# Shaping a minibinder for a Rhizobiaceae thioesterase

The target thioesterase: MTERRPTERRQAFAWFTAVSLRWNDIDIFGHVNNARYYEFFDSTVLGFLHQKELGLGRDGGAMVVVENGCRFHREIIFTDRLEMGLRVESIGTSSVRYRLAAFLNGSDEATADGHFIHVFLDAASKRPAPFPASLRAHLESIMTLPASGVAHG

The starting binder, 71 residues long: MSENKEEYELLKRKFENSLSVHTDAAKKVKGKIENGEEPKEEDLEVVLMMSKALAKIAKRMSELHEKIAAE

This is the structural model for those sequences.
């Protein structure tokens, strides 16, 4: 049995970016669709990755999505200001799990949340490979980890 | 419905179908990696191909979204 995941809160996230929303008849006819959430999550993660020159692309290898999921708690409308929060939940040798959440209009509770799992693929072999050190350090900088193991009062 | 809106809806369905195919292969790849095993080449090829397809579809949908918003 899987317990229901609590609503995400802003304080759980380490990195944020604003998302420009444009809505029209197509999106208003229904709820935000899977393609729009995929785009929001993908662009948020890519924005974080591109903050530093990590050598991704061409000769540096690639990050590919191997899992995604989204929970939507409230509709997003044209006038909303959307911020996306990002954290790393866990990181392995060649894979990383991100948690993402959408916050409307300065709210501390997420309107939507979800995850991506990326796998790093070597540029030459196109197969899973260990994260390069700089990429791993960048990912770890937004990991939600317990204190370093040294007790602080 | 405009031609741009028709294309957008078609691409939305293509995105959903491509995501389904991607998800099936991606689950197998993820499972192998989590177990310290090597993914099957065929599954990895599907993940790579469909990842490119999803990005291309999403980009075109974003471009159409802008055109439709201007109508």
């Amino acid at each position: 049995m899987t317990e229901r995941r609590p609503t995400e809160r802003r304080q759980a996230f380490a990195w944020f970016t604003a998302v420009s929303l444009r809505w029209n008849d197509i999106d208003i006819f229904g709820h935000v669709n899977n393609a729009r959430y995929y785009e929001f999550f993908d662009s948020t993660v890519l924005g974080f990755l591109h903050q530093k020159e990590l050598g991704l692309g061409r000769d540096g290898g690639a990050m590919v999505v191997v899992e995604n999921g989204c929970r939507f708690h409230r509709e997003i409308i044209f006038t909303d200001r959307l911020e996306m929060g990002l954290r790393v939940e866990s990181i392995g040798t060649s894979s990383v799990r991100y948690r993402l959440a959408a916050f409307l209009n300065g709210s501390d509770e997420a309107t939507a949340d979800g995850h991506f799992i990326h796998v790093f693929l070597d540029a030459a072999s196109k197969r899973p490979a260990p994260f390069p050190a700089s990429l791993r350090a960048h990912l770890e900088s937004i990991m939600t980890l317990p204190a370093s193991g040294v007790a602080h009062g | 419905m405009s031609e741009n809106k028709e294309e957008y809806e078609l691409l939305k369905r293509k995105f959903e179908n491509s995501l389904s195919v991607h998800t099936d292969a991606a689950k197998k790849v993820k499972g192998k990696i989590e177990n310290g095993e090597e993914p099957k080449e065929e599954d990895l090829e599907v993940v790579l191909m469909m990842s490119k397809a999803l990005a291309k579809i999403a980009k075109r949908m974003s471009e159409l979204h802008e055109k439709i918003a201007a109508e």

The binder's two helices and connecting loop lie across the target's helical residues Ala35 and Tyr38, a strand surface including Val64 to Glu67, and loops bearing Arg22, Asn24, Arg127 and Pro128. All structures and binding outcomes here are predictions, with no experiment behind them.

Each variant is compared with the reference, meaning the best design so far. Mutations always refer to the binder.

## Around the target's helix and strands

Ala58, in the binder's second helix, has no steady target contact. Is A58L positive, negative or null for affinity?

Strongly positive, by prediction, and A58L enters the reference. Leucine packs against the target's Ala35, Tyr38 and Glu39, probably filling space that alanine is too short to reach.

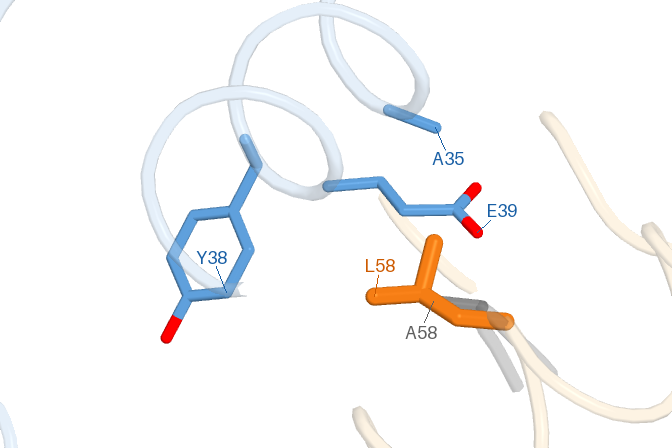
A58L beside the target's Ala35, Tyr38 and Glu39, with the old side chain gray, the new one orange and target residues blue. These views use one predicted model apiece and draw its polar contacts as dashes; the text follows the consensus of the predictions, so the two can differ.

The binder's Glu16 hydrogen-bonds to the target's Asn34, and its Val47 rests on the target's Val64. Would you keep E16H/V47I or drop it?

Drop it; predicted binding suffers badly. His16 finds no steady partner, Ile47 still touches Val64, and the binder's Leu58 loses the target's Glu39. The missing bond or crowding by isoleucine could contribute, but the two cannot be separated.

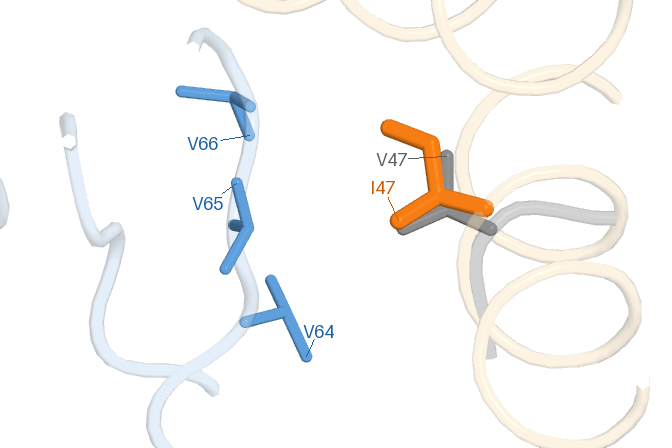
V47I beside the target's Val64, Val65 and Val66.

## The ends of the binder

Ala69, near the binder's C-terminus, makes no lasting target contact. Does A69S undermine what the reference does well?

No, it keeps pace in the prediction. Serine only grazes the target's Trp23, apparently too lightly to matter.

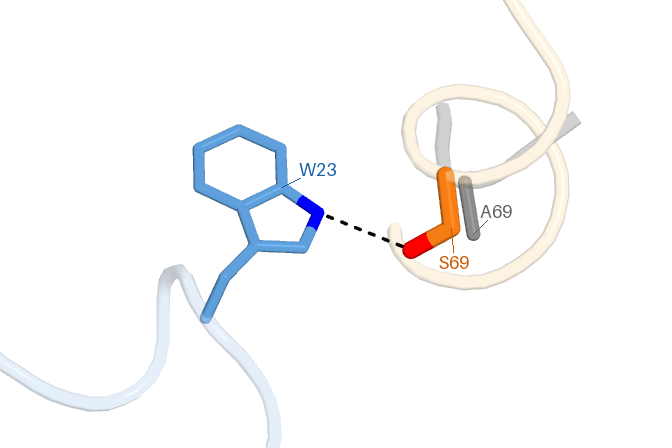
A69S near the target's Trp23.

Lys5, near the binder's N-terminus, also lacks a steady partner. Does K5Y weaken or strengthen the association?

Neither, as modelled. Tyrosine makes no steady contact either, and an aromatic ring presumably adds little without a surface to lie on.

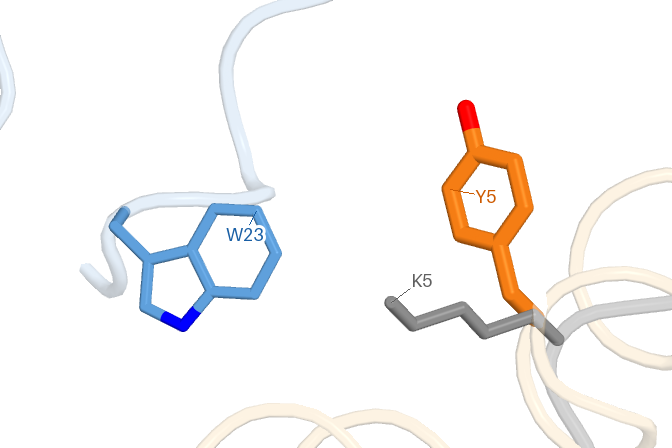
K5Y with the target's Trp23.

## Along the binding face

Val29, in the binder's first helix, just brushes the target's Val66. How would you rate V29Y for affinity?

Most likely very negative. The variant has no reliably predicted placement on the target, so its contacts cannot be read. Tyrosine may simply be too large for the space valine occupies.

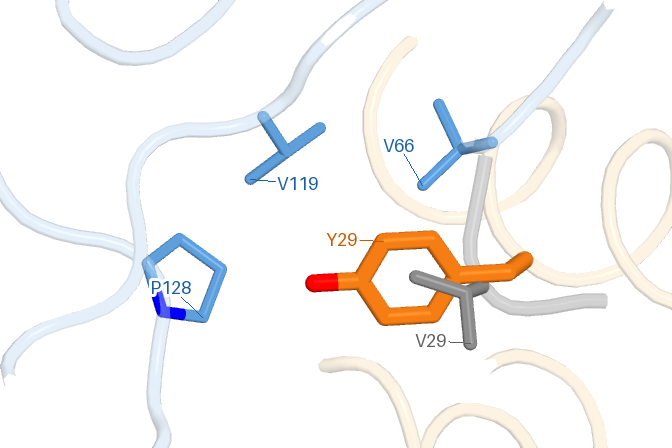
V29Y with the target's Val66, Val119 and Pro128.

The binder's Leu19 lies against the target's Tyr38, while its Ser62 has no steady partner. Is L19F/S62N one to keep or drop?

Drop it; binding is expected to suffer. Yet Phe19 touches the target's Tyr38 and Asn68, and Asn62 hydrogen-bonds to the target's Arg36 and Glu39. These added contacts do not explain the decline.

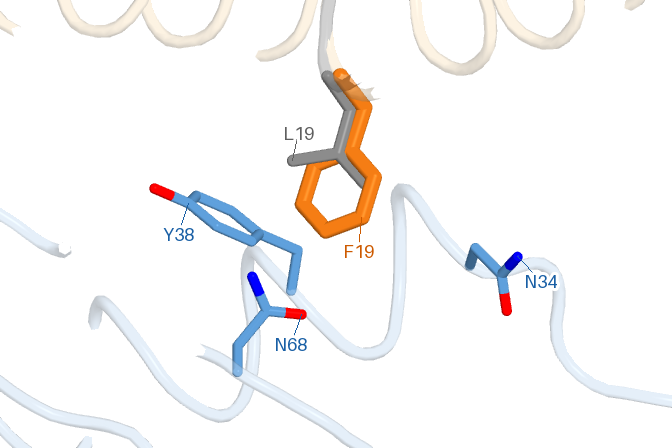
L19F among the target's Asn34, Tyr38 and Asn68.

The binder's Ala26 sits on the target's Val66, and its His65 packs and hydrogen-bonds with the target's Arg22 and Asn24. Does A26G/H65M undermine the reference?

No, it is predicted to build on it, and both mutations carry forward. Gly26 hardly touches Val66, and the binder's Lys30 loses that contact. Met65 packs against the target's Asn24 and Arg36, with a backbone hydrogen bond to Asn24. Flexible methionine may fit this loop better than a rigid ring, though neither mutation is tested alone.

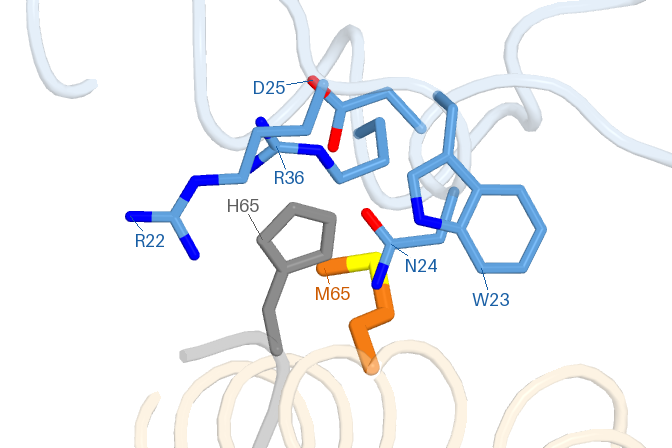
H65M with the target's Arg22, Trp23, Asn24, Asp25 and Arg36.

The binder's Thr23 lightly touches the target's Val66 and Asn68. Does T23N weaken or strengthen the association?

It weakens it, by prediction. Asparagine packs on the target's Glu67 and hydrogen-bonds to the Asn68 backbone. Contacts elsewhere rearrange: some form, but the binder's Lys30 stops packing on Glu67 and its Leu48 leaves the target's Leu121. The new bond may come at the price of a shifted fit.

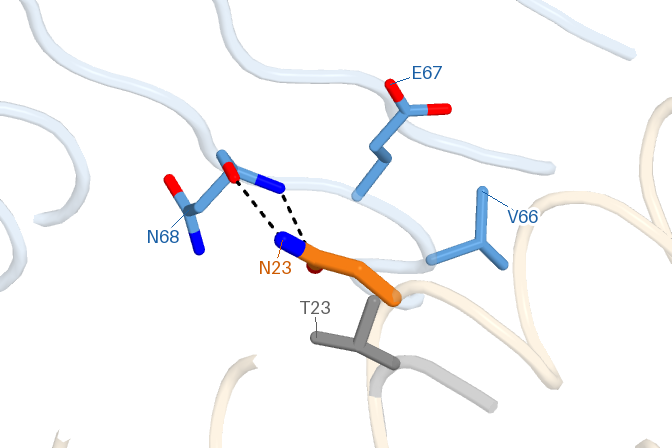
T23N beside the target's Val66, Glu67 and Asn68.

The binder's Phe15 covers the target's Ala35 and Tyr38, and its Ile33 meets the target's Val119 and Pro128. Is F15L/I33V positive, negative or null?

Sharply negative, most likely. Val33 keeps both partners, but Leu15 reaches only Ala35, which the binder's Met61 no longer touches. Thinner packing on the target's helix is a plausible cause, although both side chains shrink and either could be responsible.

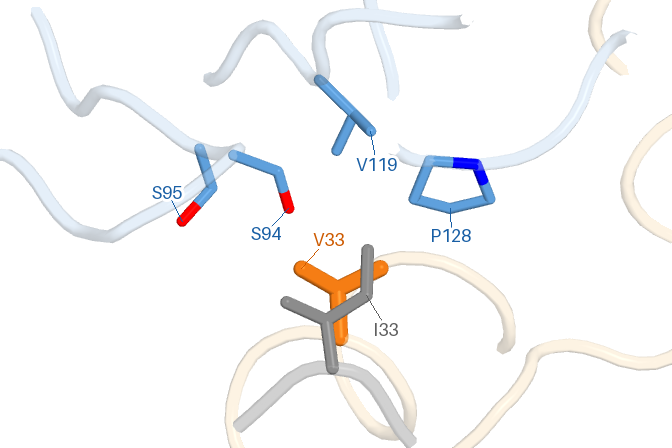
I33V with the target's Ser94, Ser95, Val119 and Pro128.

The binder's Glu16 still hydrogen-bonds to the target's Asn34. Would you keep E16D or drop it?

Either way; computed binding barely shifts, and the reference stands. Aspartate makes the same bond, suggesting that a shorter carboxylate serves equally well.

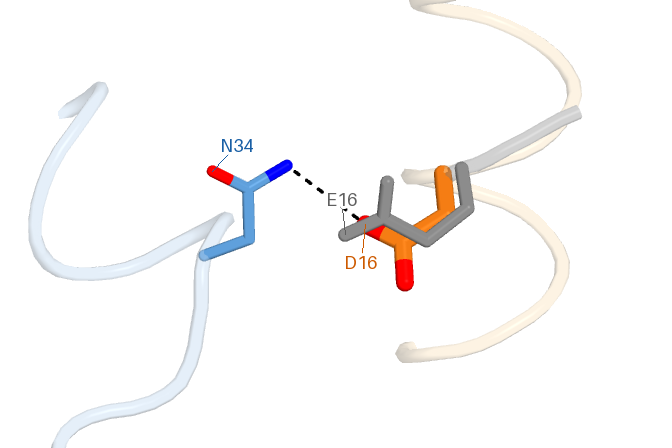
E16D beside the target's Asn34.

The binder's Gly31 has no regular contact with the target. Does G31D undermine the reference?

No, it is expected to keep pace. Aspartate also stays out of contact, so its charge probably has little bearing on the interface.

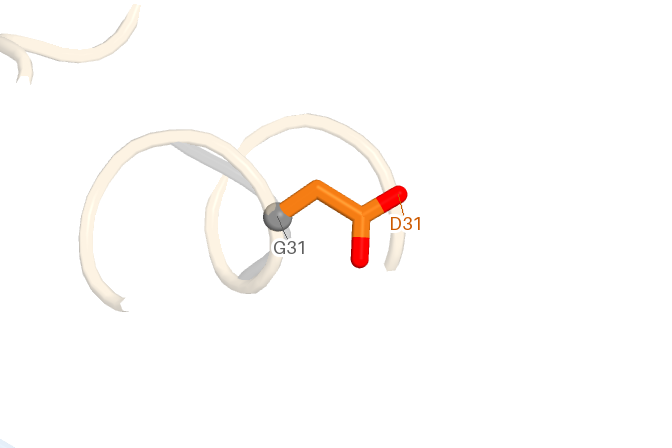
G31D, with no target residue close enough to draw.

## The target's arginine loops and nearby strands

The binder's His22 packs on the target's Val65 and hydrogen-bonds to its backbone, while the binder's Glu66 forms a salt bridge with the target's Arg22. Does H22R/E66L weaken or strengthen the association?

It greatly weakens it in the model. The binder's new Arg22 touches Val65 without the hydrogen bond, and Leu66 trades the salt bridge for packing on the target's Trp23 and Asn24. Losing two polar anchors likely outweighs that packing, though their shares are unknown.

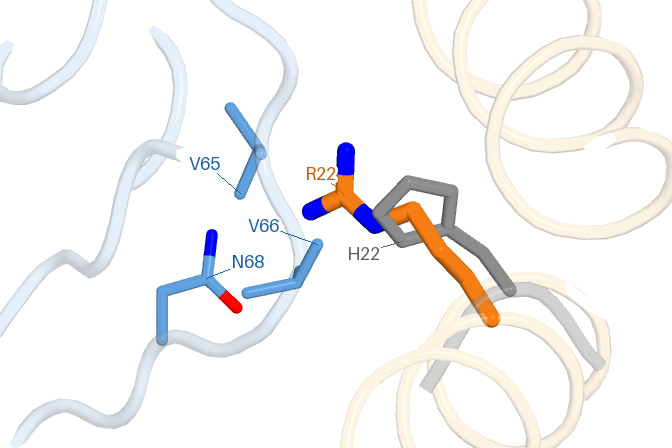
H22R beside the target's Val65, Val66 and Asn68.

Pro39, in the binder's loop, rests on the target's Pro128 and makes a backbone hydrogen bond to the target's Arg127. How would you rate P39K?

Strongly negative, most likely, with no dependable bound arrangement predicted. Proline's rigid ring may hold the loop in shape for both contacts, and a flexible, positive lysine could also be unwelcome near Arg127.

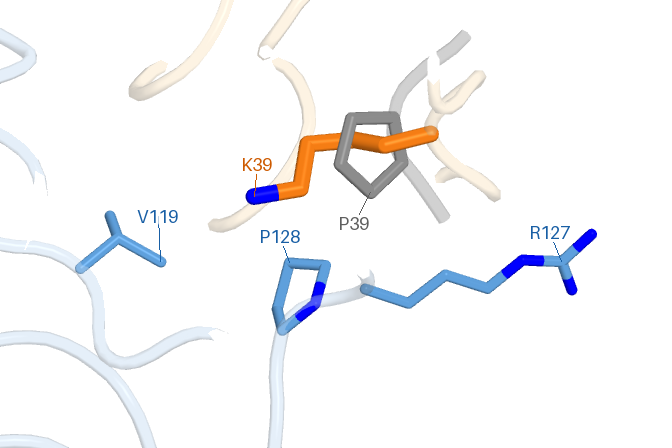
P39K with the target's Val119, Arg127 and Pro128.

The binder's Glu66 pairs with the target's Arg22, and its Ala69 skims the target's Trp23 and Asn24. Would you keep E66Y/A69F or drop it?

Drop it; modelled binding falls steeply. Both rings pack on Trp23, but the salt bridge disappears, as do the binder's Leu48 and Met61 contacts with the target's Leu121 and Ala35, respectively. Together with H22R/E66L, this suggests that position 66 needs its negative charge, although Phe69 may add crowding.

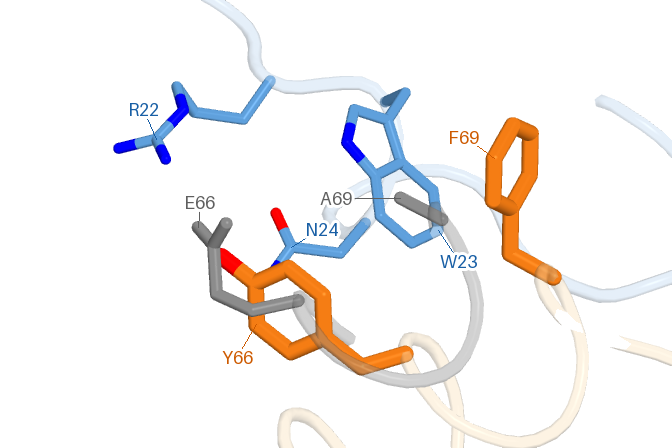
E66Y/A69F beside the target's Arg22, Trp23 and Asn24.

The binder's Lys30 packs and forms a salt bridge with the target's Glu67, and its Glu66 bridges to the target's Arg22. Does K30L/E66D undermine the reference?

No, the prediction is that it builds on it, and both mutations join the reference. Leu30 gives up Glu67 for the target's hydrophobic Ile117, while the binder's Lys27 now packs on Glu67. Asp66 preserves its salt bridge, and the binder's Ser62 and Met65 also engage Arg22. Nonpolar packing, a closer fit around the arginine, or both may account for the gain.

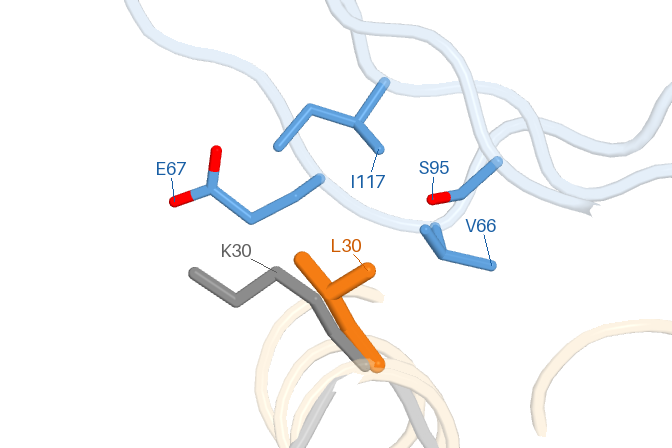
K30L among the target's Val66, Glu67, Ser95 and Ile117.

## Hydrophobic patches and their edges

The binder's Ile33 touches the target's Val119 and Pro128, and its Leu54 only brushes the target's Tyr38. Does I33A/L54M weaken or strengthen the association?

It is computed to weaken it. Met54 packs on Tyr38, but Ala33 retains only Pro128, and the binder's Met65 loses the target's Arg36. Alanine may leave a gap over Val119, though the methionine's role remains unresolved.

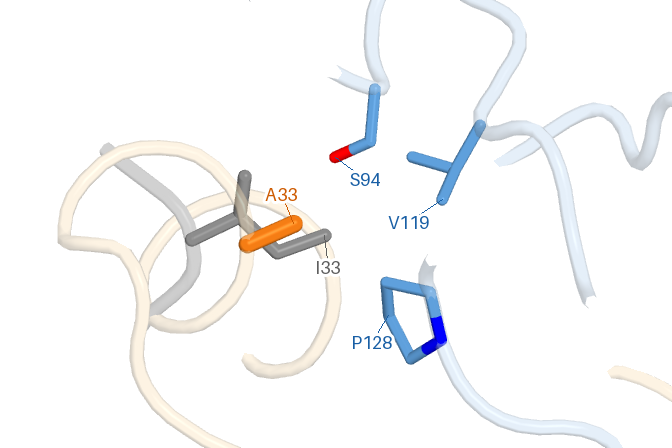
I33A with the target's Ser94, Val119 and Pro128.

Neither Glu9 nor Ala55 of the binder has a steady target partner. Is E9L/A55R positive, negative or null?

Null, most likely, so the reference stays. Arg55 makes no steady contact, while Leu9 reaches the target's Ile28 and Phe29. Gains there may be offset by lost contacts with the target's Asn34, Ala35 and Arg22.

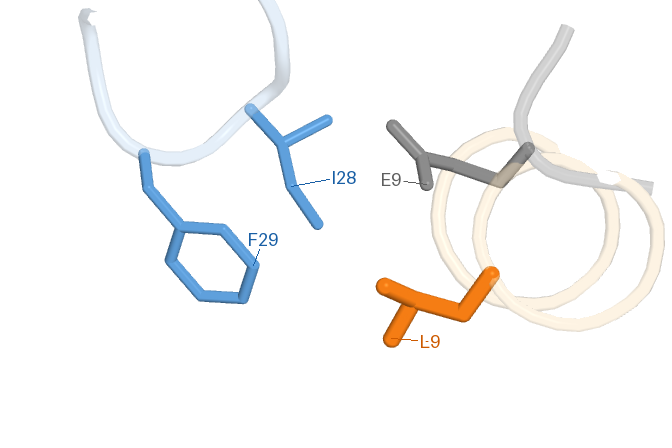
E9L beside the target's Ile28 and Phe29.

The binder's Leu48 packs on the target's Val64 and Leu121, and its Ile68 on the target's Trp23. Would you keep L48W/I68R or drop it?

Drop it; predicted binding declines. Trp48 keeps both partners, Arg68 moves to the target's Asn24, and the binder's Ser62 loses its backbone bond to the target's Arg22. Tryptophan's bulk or the loss of nonpolar cover on Trp23 could be the cause.

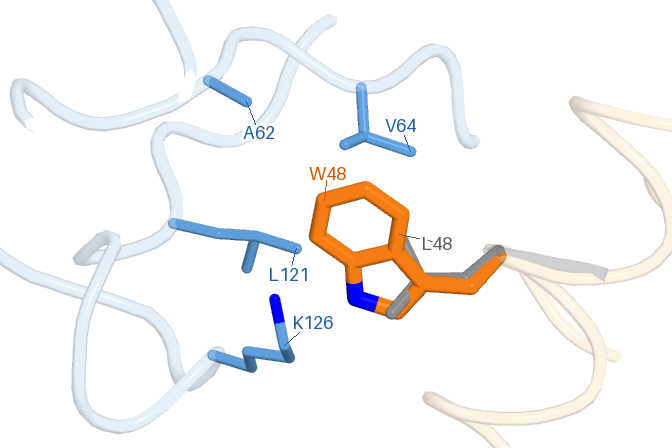
L48W with the target's Ala62, Val64, Leu121 and Lys126.

## What this target wants

The best design overall carries A26G/K30L/A58L/H65M/E66D and is predicted to bind far better than the start, with a confidently modelled interface.

Its sequence: MSENKEEYELLKRKFENSLSVHTDAGKKVLGKIENGEEPKEEDLEVVLMMSKALAKILKRMSELMDKIAAE

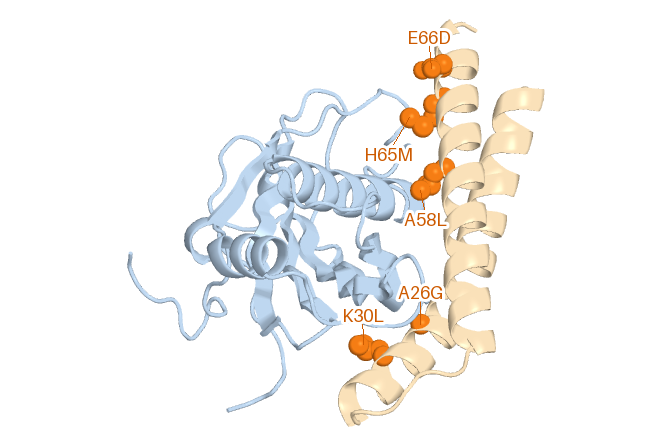
The final complex, with the target pale blue, the binder pale orange and side chains that differ from the start as orange spheres.

The predictions favor hydrophobic cover over the target's Ala35 and Tyr38. Binder Leu58 is the one gain traced to a single mutation, and Phe15, Leu19 and Met61 share this patch. Along the target's strands they favor medium aliphatic side chains: binder Leu30 on Ile117, Ile33 on Val119 and Leu48 on Val64 and Leu121. Near the target's Asn24 and Trp23, they favor binder Met65 and Ile68.

The favored polar anchors are an acid at binder position 66 facing the target's Arg22, and binder His22 bonding to the target's Val65 backbone. Binder Pro39 holds the target's Arg127 and Pro128, with binder Glu38 and Glu41 supplying salt bridges to that arginine. Binder position 16 accepts either acid.

The predictions argue against tyrosine at binder position 29, asparagine at 23 and lysine at 39. Less certainly, because the evidence comes from paired mutations, they disfavor shrinking 15 or 33, enlarging 48, and removing the charge at 66. The substitutions tried alone at 5, 31 and 69 change little. Extra contacts are no guarantee of better predicted binding, particularly when existing ones are displaced.